A nanobody against a helical surface of a histidine kinase

The surface this nanobody covers is made of helices and belongs to a histidine kinase from an unclassified Caldilineaceae bacterium; the sequence may be just one domain of the protein. Both the structures and the gains and losses in binding come from a computer model, and nothing has been measured.

Target: MDRDQLIARKERVQREILLLQRQISSANMNPAGNSAKRQKKQIRGLEAKLERLMAEEGDLRIQIDKAPVEED

Starting nanobody: QVQLQESGGGLVQAGGSLRLSCAASGTILNLISMGWYRQAPGKEREFVAAISSSGRTFYADSVKGRFTISRDNAKNTVYLQMNSLKPEDTAVYYCAVSFLYLGLGRSYRYWGQGTQVTVSS

Folding the sequences together gives this model.
Amino acid sequence: MDRDQLIARKERVQREILLLQRQISSANMNPAGNSAKRQKKQIRGLEAKLERLMAEEGDLRIQIDKAPVEED
Amino acid sequence: QVQLQESGGGLVQAGGSLRLSCAASGTILNLISMGWYRQAPGKEREFVAAISSSGRTFYADSVKGRFTISRDNAKNTVYLQMNSLKPEDTAVYYCAVSFLYLGLGRSYRYWGQGTQVTVSS
């Protein structure tokens, strides 16, 4: 994957992190008809996905730093 | 605020070894990577090695097989073992750590002050 593709992927991951953070916040504030047990399970699932996206963002940043910056 | 303390630089003969350490302290939330960069006189700062929060390691091609990065998660400390050193490895080595700001969806990088590594032939 070239440097431009890595940058584009990182930007998409950053957007997903923002959207996921909003989703977690909304789930905590609006337990719409769900049992507390189901809501906690849903939130734990969202938080696990967030952790994976954070790791991916960090990996992409490193890969971008490693990739050469050259004019074609 | 994050504070970085680097150690382990110095003067060494070609073929020798050095071990760099960098400890991160202060407000450490959402740390996602720790790594090393270097800058030789008249050159741009370049990537050397990094380890991500998942434990994945990355190396520049010029150091792969000679340098090893490792991390102590309990101490937020990263180590760079540098073996088979060459005069070309002479540079100021900077520790860098990255944090994710969830509210911005992006990471921010803090830099150490740098430690000099000099490899004589």

Numbering runs sequentially along each chain, without an antibody scheme. One stretch of the target presents Q14, I17, L18 and Q21. Another runs from L50 to K66, mixing the nonpolar M54 and I62 with the charged E57, D59, R61 and D65. All three binder loops (CDRs) reach this surface, as do framework residues Y37 and F47. Every change is in the binder and is made on the best design so far, initially the starting nanobody.

The first mutant is L100->R/G105->K, in CDR3. L100 packs against the target's I17 and M54, while G105 grazes Q14, I17 and L18. The prediction for this pair: a worse binder. The model finds no reliable pose, so new contacts cannot be read. Putting a charge between two nonpolar side chains is a plausible cost, but the changes are not separated.

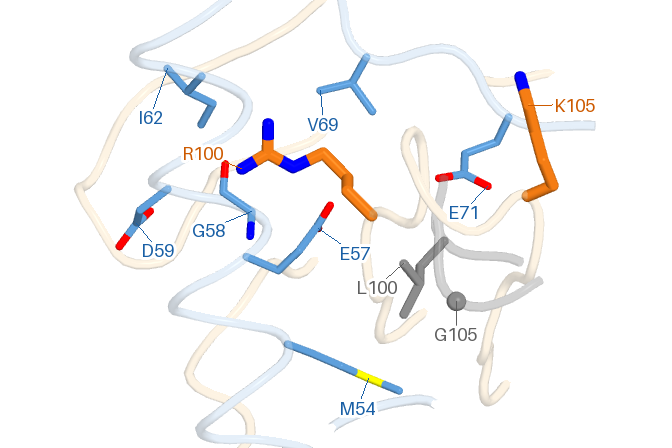
L100->R/G105->K, with old side chains gray, new ones orange and target residues, including M54, E57 and I62, blue. Dashes in these pictures mark polar contacts in a single prediction; a bond that most other predictions lack is treated as absent in the text.

S107->I replaces a CDR3 serine that hydrogen-bonds to the target's E57 and R61, with a backbone bond to R61 as well. For binding to the target, this change is predicted to be detrimental. The mutant's placement is uncertain. Isoleucine has no hydroxyl, and in this setting nothing seems to make up for the side-chain bonds.

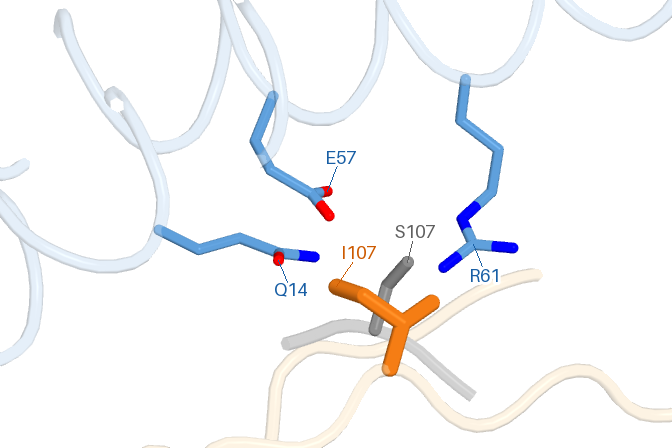
S107->I laid onto the earlier pose, beside target Q14, E57 and R61.

I32->L/S52->N/L104->I alters each loop. I32 rests on the target's M54 and G58, S52 hydrogen-bonds to D59, and L104 brushes L18. What the trio does, basically, is reduce predicted binding. No trustworthy pose emerges. Even conservative swaps alter shape and reach, though we cannot tell which matters here.

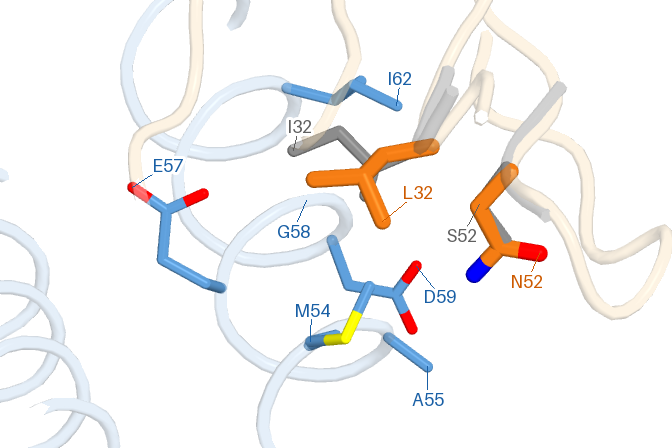
I32->L and S52->N laid onto the earlier pose, near target M54, G58 and D59.

In S52->N/Y59->D, both positions lie in CDR2. S52 bonds to the target's D59, and the binder's Y59 makes a backbone hydrogen bond to K66. The modelled result: a worse binder, with no dependable pose. Asparagine may be too long for the serine's bond, but it is never tested alone.

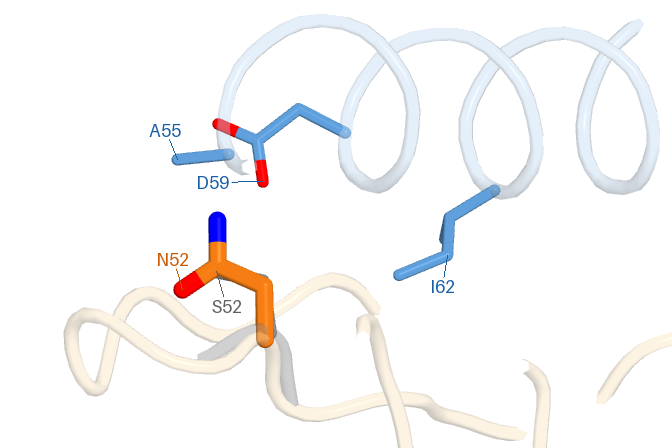
S52->N laid onto the earlier pose, near target A55, D59 and I62.

Next comes S54->E/S107->F. The binder's S54, in CDR2, lightly touches the target's A55 and D59, and S107 bonds to E57 and R61. For binding, the pair is computed to be detrimental. The complex is not placed convincingly. Glutamate could repel D59, and phenylalanine puts a bulky ring where a hydroxyl was.

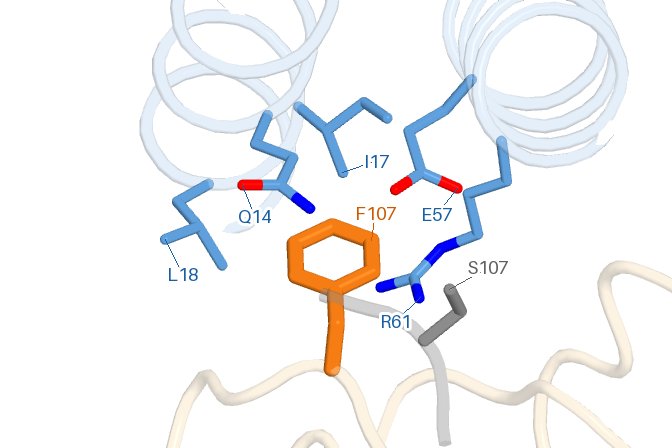
S107->F with target Q14, I17, L18, E57 and R61.

I32->F/R109->E changes CDR1 and CDR3. I32 lies against the target's M54 and G58; R109 forms a salt bridge with D65 and packs against the like-charged R61. In the model, these changes reduce binding. The pose is unresolved. Charge reversal might suit R61, but it would turn attraction to D65 into repulsion, and the phenylalanine may crowd the helix.

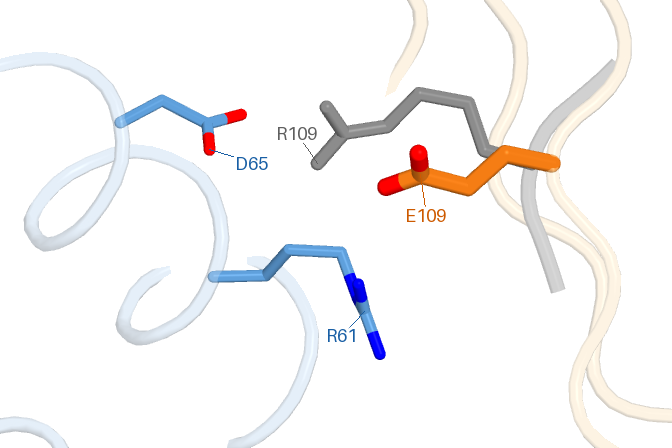
R109->E laid onto the earlier pose, with target R61 and D65.

A50->W/S107->Y replaces two small residues: CDR2's A50, which packs on the target's I62, and S107, the partner of E57 and R61. The prediction: a worse binder. Again there is no credible pose. Either ring may need more room than the interface offers.

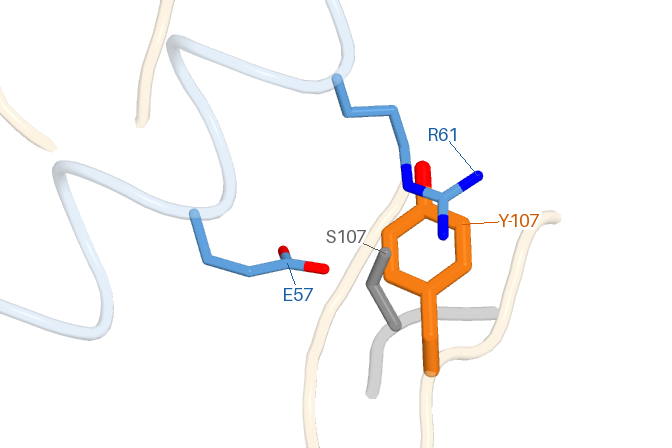
S107->Y laid onto the earlier pose, beside target E57 and R61.

G105->S/R106->S alters neighbors in CDR3. G105 skims the target's Q14, I17 and L18, and R106 leans on Q14. For target binding, the pair is expected to be detrimental. Without a settled pose, we can only suggest that the loop misses the arginine's packing or the glycine's flexibility.

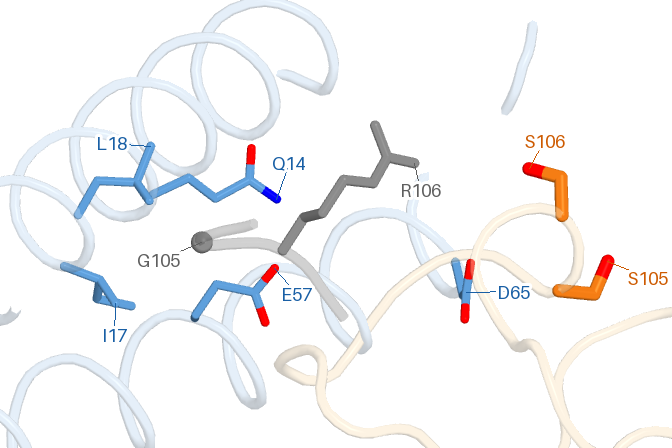
G105->S/R106->S laid onto the earlier pose, near target Q14, I17 and L18.

N30->R/S107->I involves CDR1's N30, which packs on the target's M54, and S107 with its bonds to E57 and R61. What this pair does is boost predicted binding, and it becomes the best design so far. R30 stays on M54 and adds a salt bridge to the target's E47, while I107 packs against E57. Elsewhere, the binder's L102 gains a backbone bond to Q21 but leaves L50, and I32 leaves G58.

Since S107->I alone scores worse, R30 makes the difference in this background, perhaps through its long, charged reach. Whether the isoleucine helps alongside it is untested.

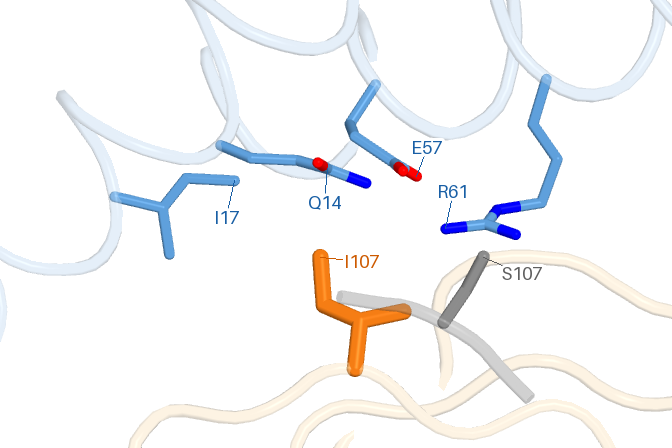
S107->I with target Q14, I17, E57 and R61.

Y59->E is made on the design carrying R30 and I107. The tyrosine's contact is its backbone bond to the target's K66. The computed outcome: a far worse binder, with no reliable pose. Glutamate has the same backbone, so the contacts do not explain this loss.

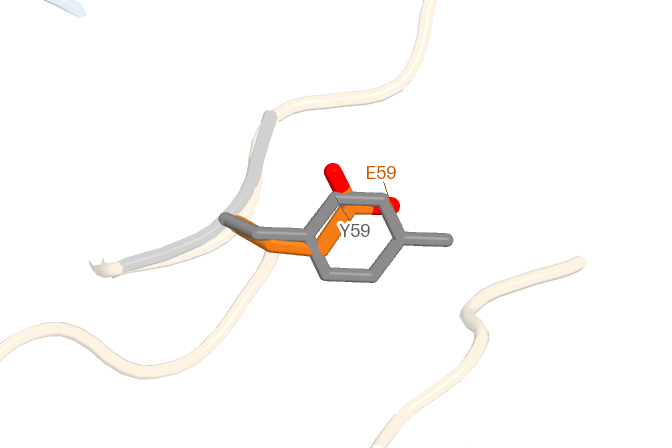
Y59->E laid onto the earlier pose, with no target residue close enough to draw.

L104->N replaces a CDR3 leucine that now has no consistent contact with the target. For binding, the change is predicted to be beneficial, and it is carried forward. N104 only grazes the target's L18, and the binder's L102 loses its bond to Q21. These contacts do not account for the gain; a polar residue may simply suit a largely exposed position.

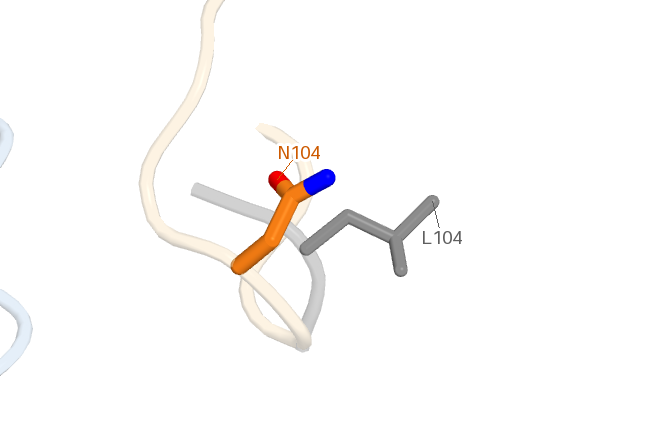
L104->N, with no target residue near enough to be shown.

S53->L/F58->Y/S98->D spans CDR2 and CDR3. S53 brushes the target's M54 and A55, F58 packs on D59 and I62, and S98 just reaches R61. Together the changes boost modelled binding, and all three join the best design so far. L53 packs against M54 and A55. Y58 keeps the ring's contacts, adds Q63 and hydrogen-bonds to D59. D98 packs and forms a salt bridge with R61, on which the binder's R109 no longer packs. The binder's S54 also gains a bond to D59. Each new side chain complements its neighbors, but none can be credited individually.

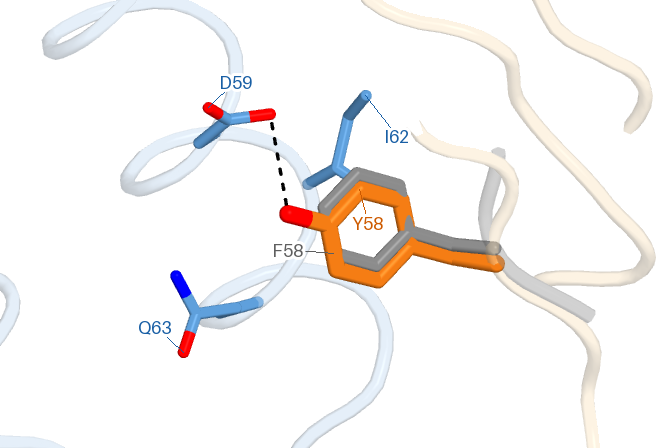
F58->Y with target D59, I62 and Q63.

In Y59->E/L100->E/G103->R, Y59 has its backbone bond to the target's K66, L100 packs on I17, L50 and M54, and CDR3's G103 has no lasting contact. The prediction: essentially no change in binding, so the mutant is not adopted. E59 keeps the backbone bond, E100 retains only M54, and R103 grazes Q21. The binder's R30 gains packing on E51, and I107 on M54 and R61, while I32 and L53 leave M54 and D98 stops packing on R61. Gains and losses may cancel. Notice that the glutamate at binder position 59, so costly earlier, is tolerated in this context.

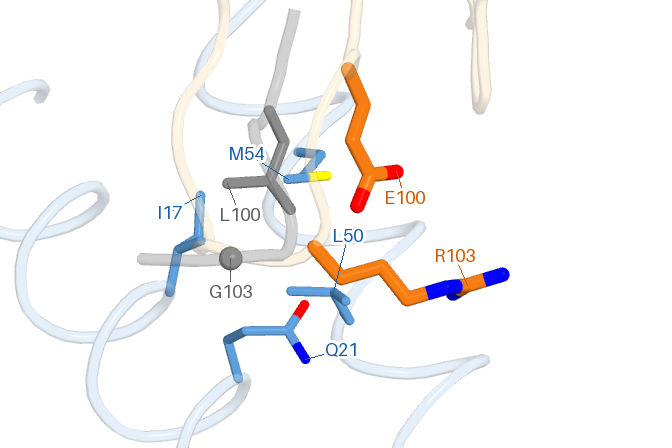
L100->E and G103->R near target I17, Q21, L50 and M54.

D98->Q/I107->N replaces the salt-bridge partner of the target's R61 and the residue packed against E57. For binding, this pair is predicted to be strongly detrimental. Q98 still packs on R61 and hydrogen-bonds to it and to the backbone of G58, but carries no charge. N107 makes only glancing contacts. The binder's I32 and L53 lose M54, and S33 loses I62. New hydrogen bonds apparently cannot repay the lost charge pairing and packing, though the blame cannot be divided.

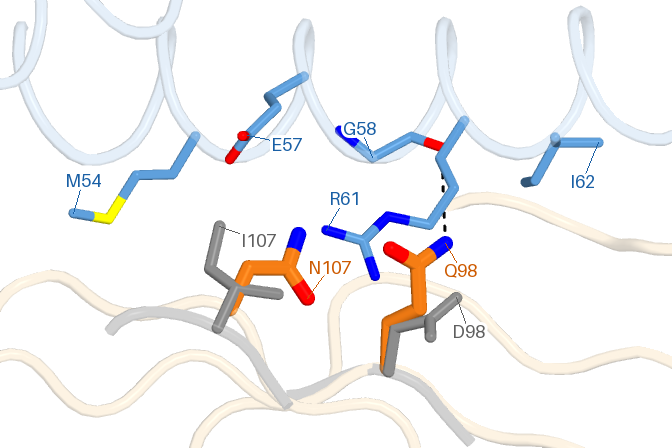
D98->Q/I107->N, with the old binder laid onto the new pose, near target M54, E57, G58 and R61.

G105->Q adds a side chain where glycine lightly touches the target's I17, L18 and Q21. What it does, basically, is reduce computed binding, and it is dropped. Q105 packs on Q21, but the binder's L100 loses L50. A side chain here may shift the loop, which would also fit the earlier lysine and serine mutants.

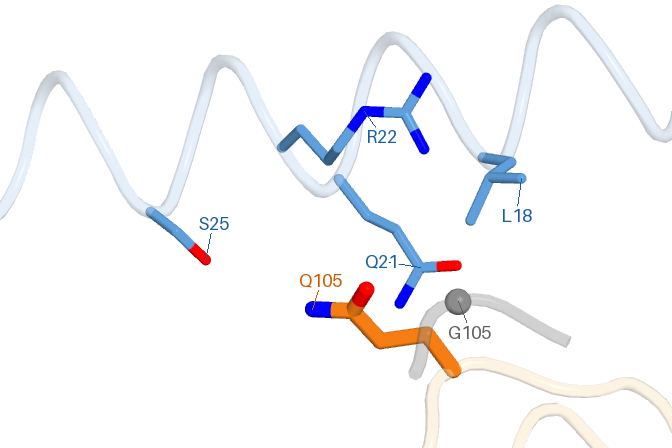
G105->Q with target L18, Q21, R22 and S25.

S54->I replaces the CDR2 serine that now hydrogen-bonds to the target's D59. The modelled outcome: a much worse binder, also set aside. I54 merely brushes A55. The likely cost is the lost bond, which neither isoleucine nor the charged glutamate tried earlier can donate.

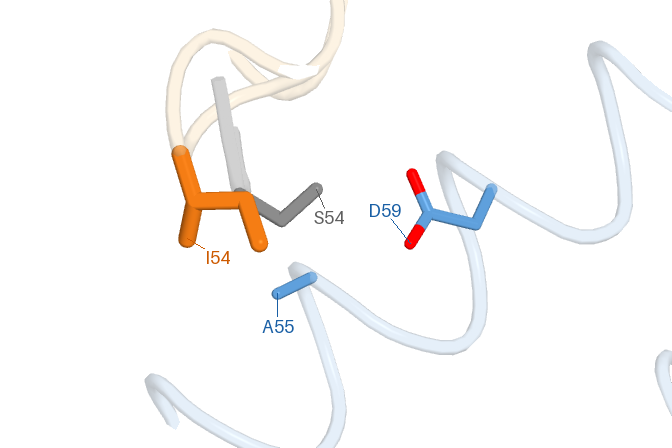
S54->I beside target A55 and D59.

N104->I replaces the asparagine that grazes the target's L18. For binding, the change is predicted to be detrimental, and asparagine stays. I104 touches L18 and Q21 only faintly. The contacts explain little, but both leucine and isoleucine trail asparagine, suggesting a preference for polarity.

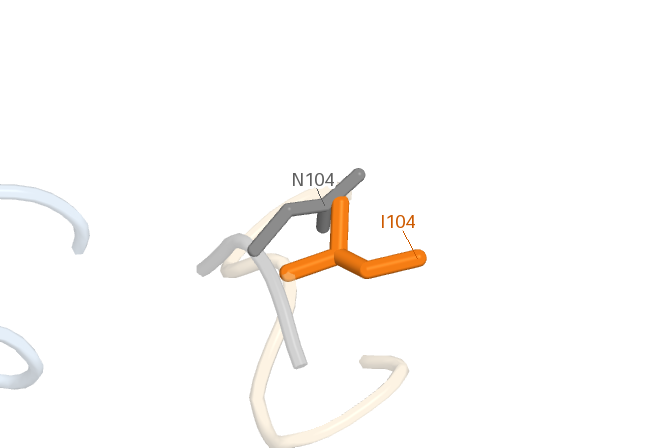
N104->I, with no target residue within drawing distance.

The best design overall carries N30->R/S53->L/F58->Y/S98->D/L104->N/S107->I. It is predicted to bind far better than the starting nanobody, and the model is moderately confident of its interface.

Final nanobody: QVQLQESGGGLVQAGGSLRLSCAASGTILRLISMGWYRQAPGKEREFVAAISLSGRTYYADSVKGRFTISRDNAKNTVYLQMNSLKPEDTAVYYCAVDFLYLGNGRIYRYWGQGTQVTVSS

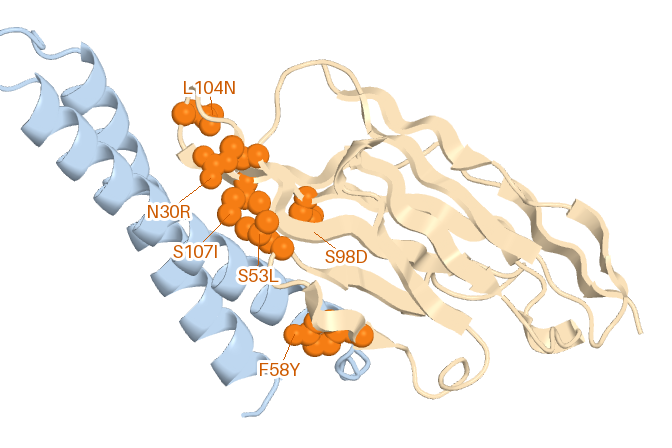
The whole final complex, with the target pale blue, the binder pale orange and side chains that differ from the start as orange spheres.

What does this target want? The predictions favor nonpolar cover for its two hydrophobic centers. The target's M54 is surrounded by the binder's I32, L53, L100 and R30, with L100 also reaching I17 and L50. R30 still packs in the final model, although its salt bridge to E47 does not persist. The target's I62 is covered by the small S33 and A50 and the aromatic F47 and Y58.

The charged residues are favored with matching partners. The target's D59 takes hydroxyls from binder positions 52, 54 and 58; R61 takes an aspartate at 98; and D65 takes R109 and the hydroxyl of Y37. The target's K66 meets the backbone of Y59, while E57 accepts packing from I107 when R30 is present. Two like-charge pairs remain: binder R109 near target R61, and binder K64 near target K66.

The predictions also favor a polar residue at binder position 104 and glycine at 105. They argue most directly against a hydrophobic side chain at 54 and, with less certainty because the changes come in pairs, against large rings at 32, 50 or 107, charge reversal at 109, and giving up D98 and I107 together. Acidic residues at binder position 59 look risky, with an effect that depends on the rest of the design.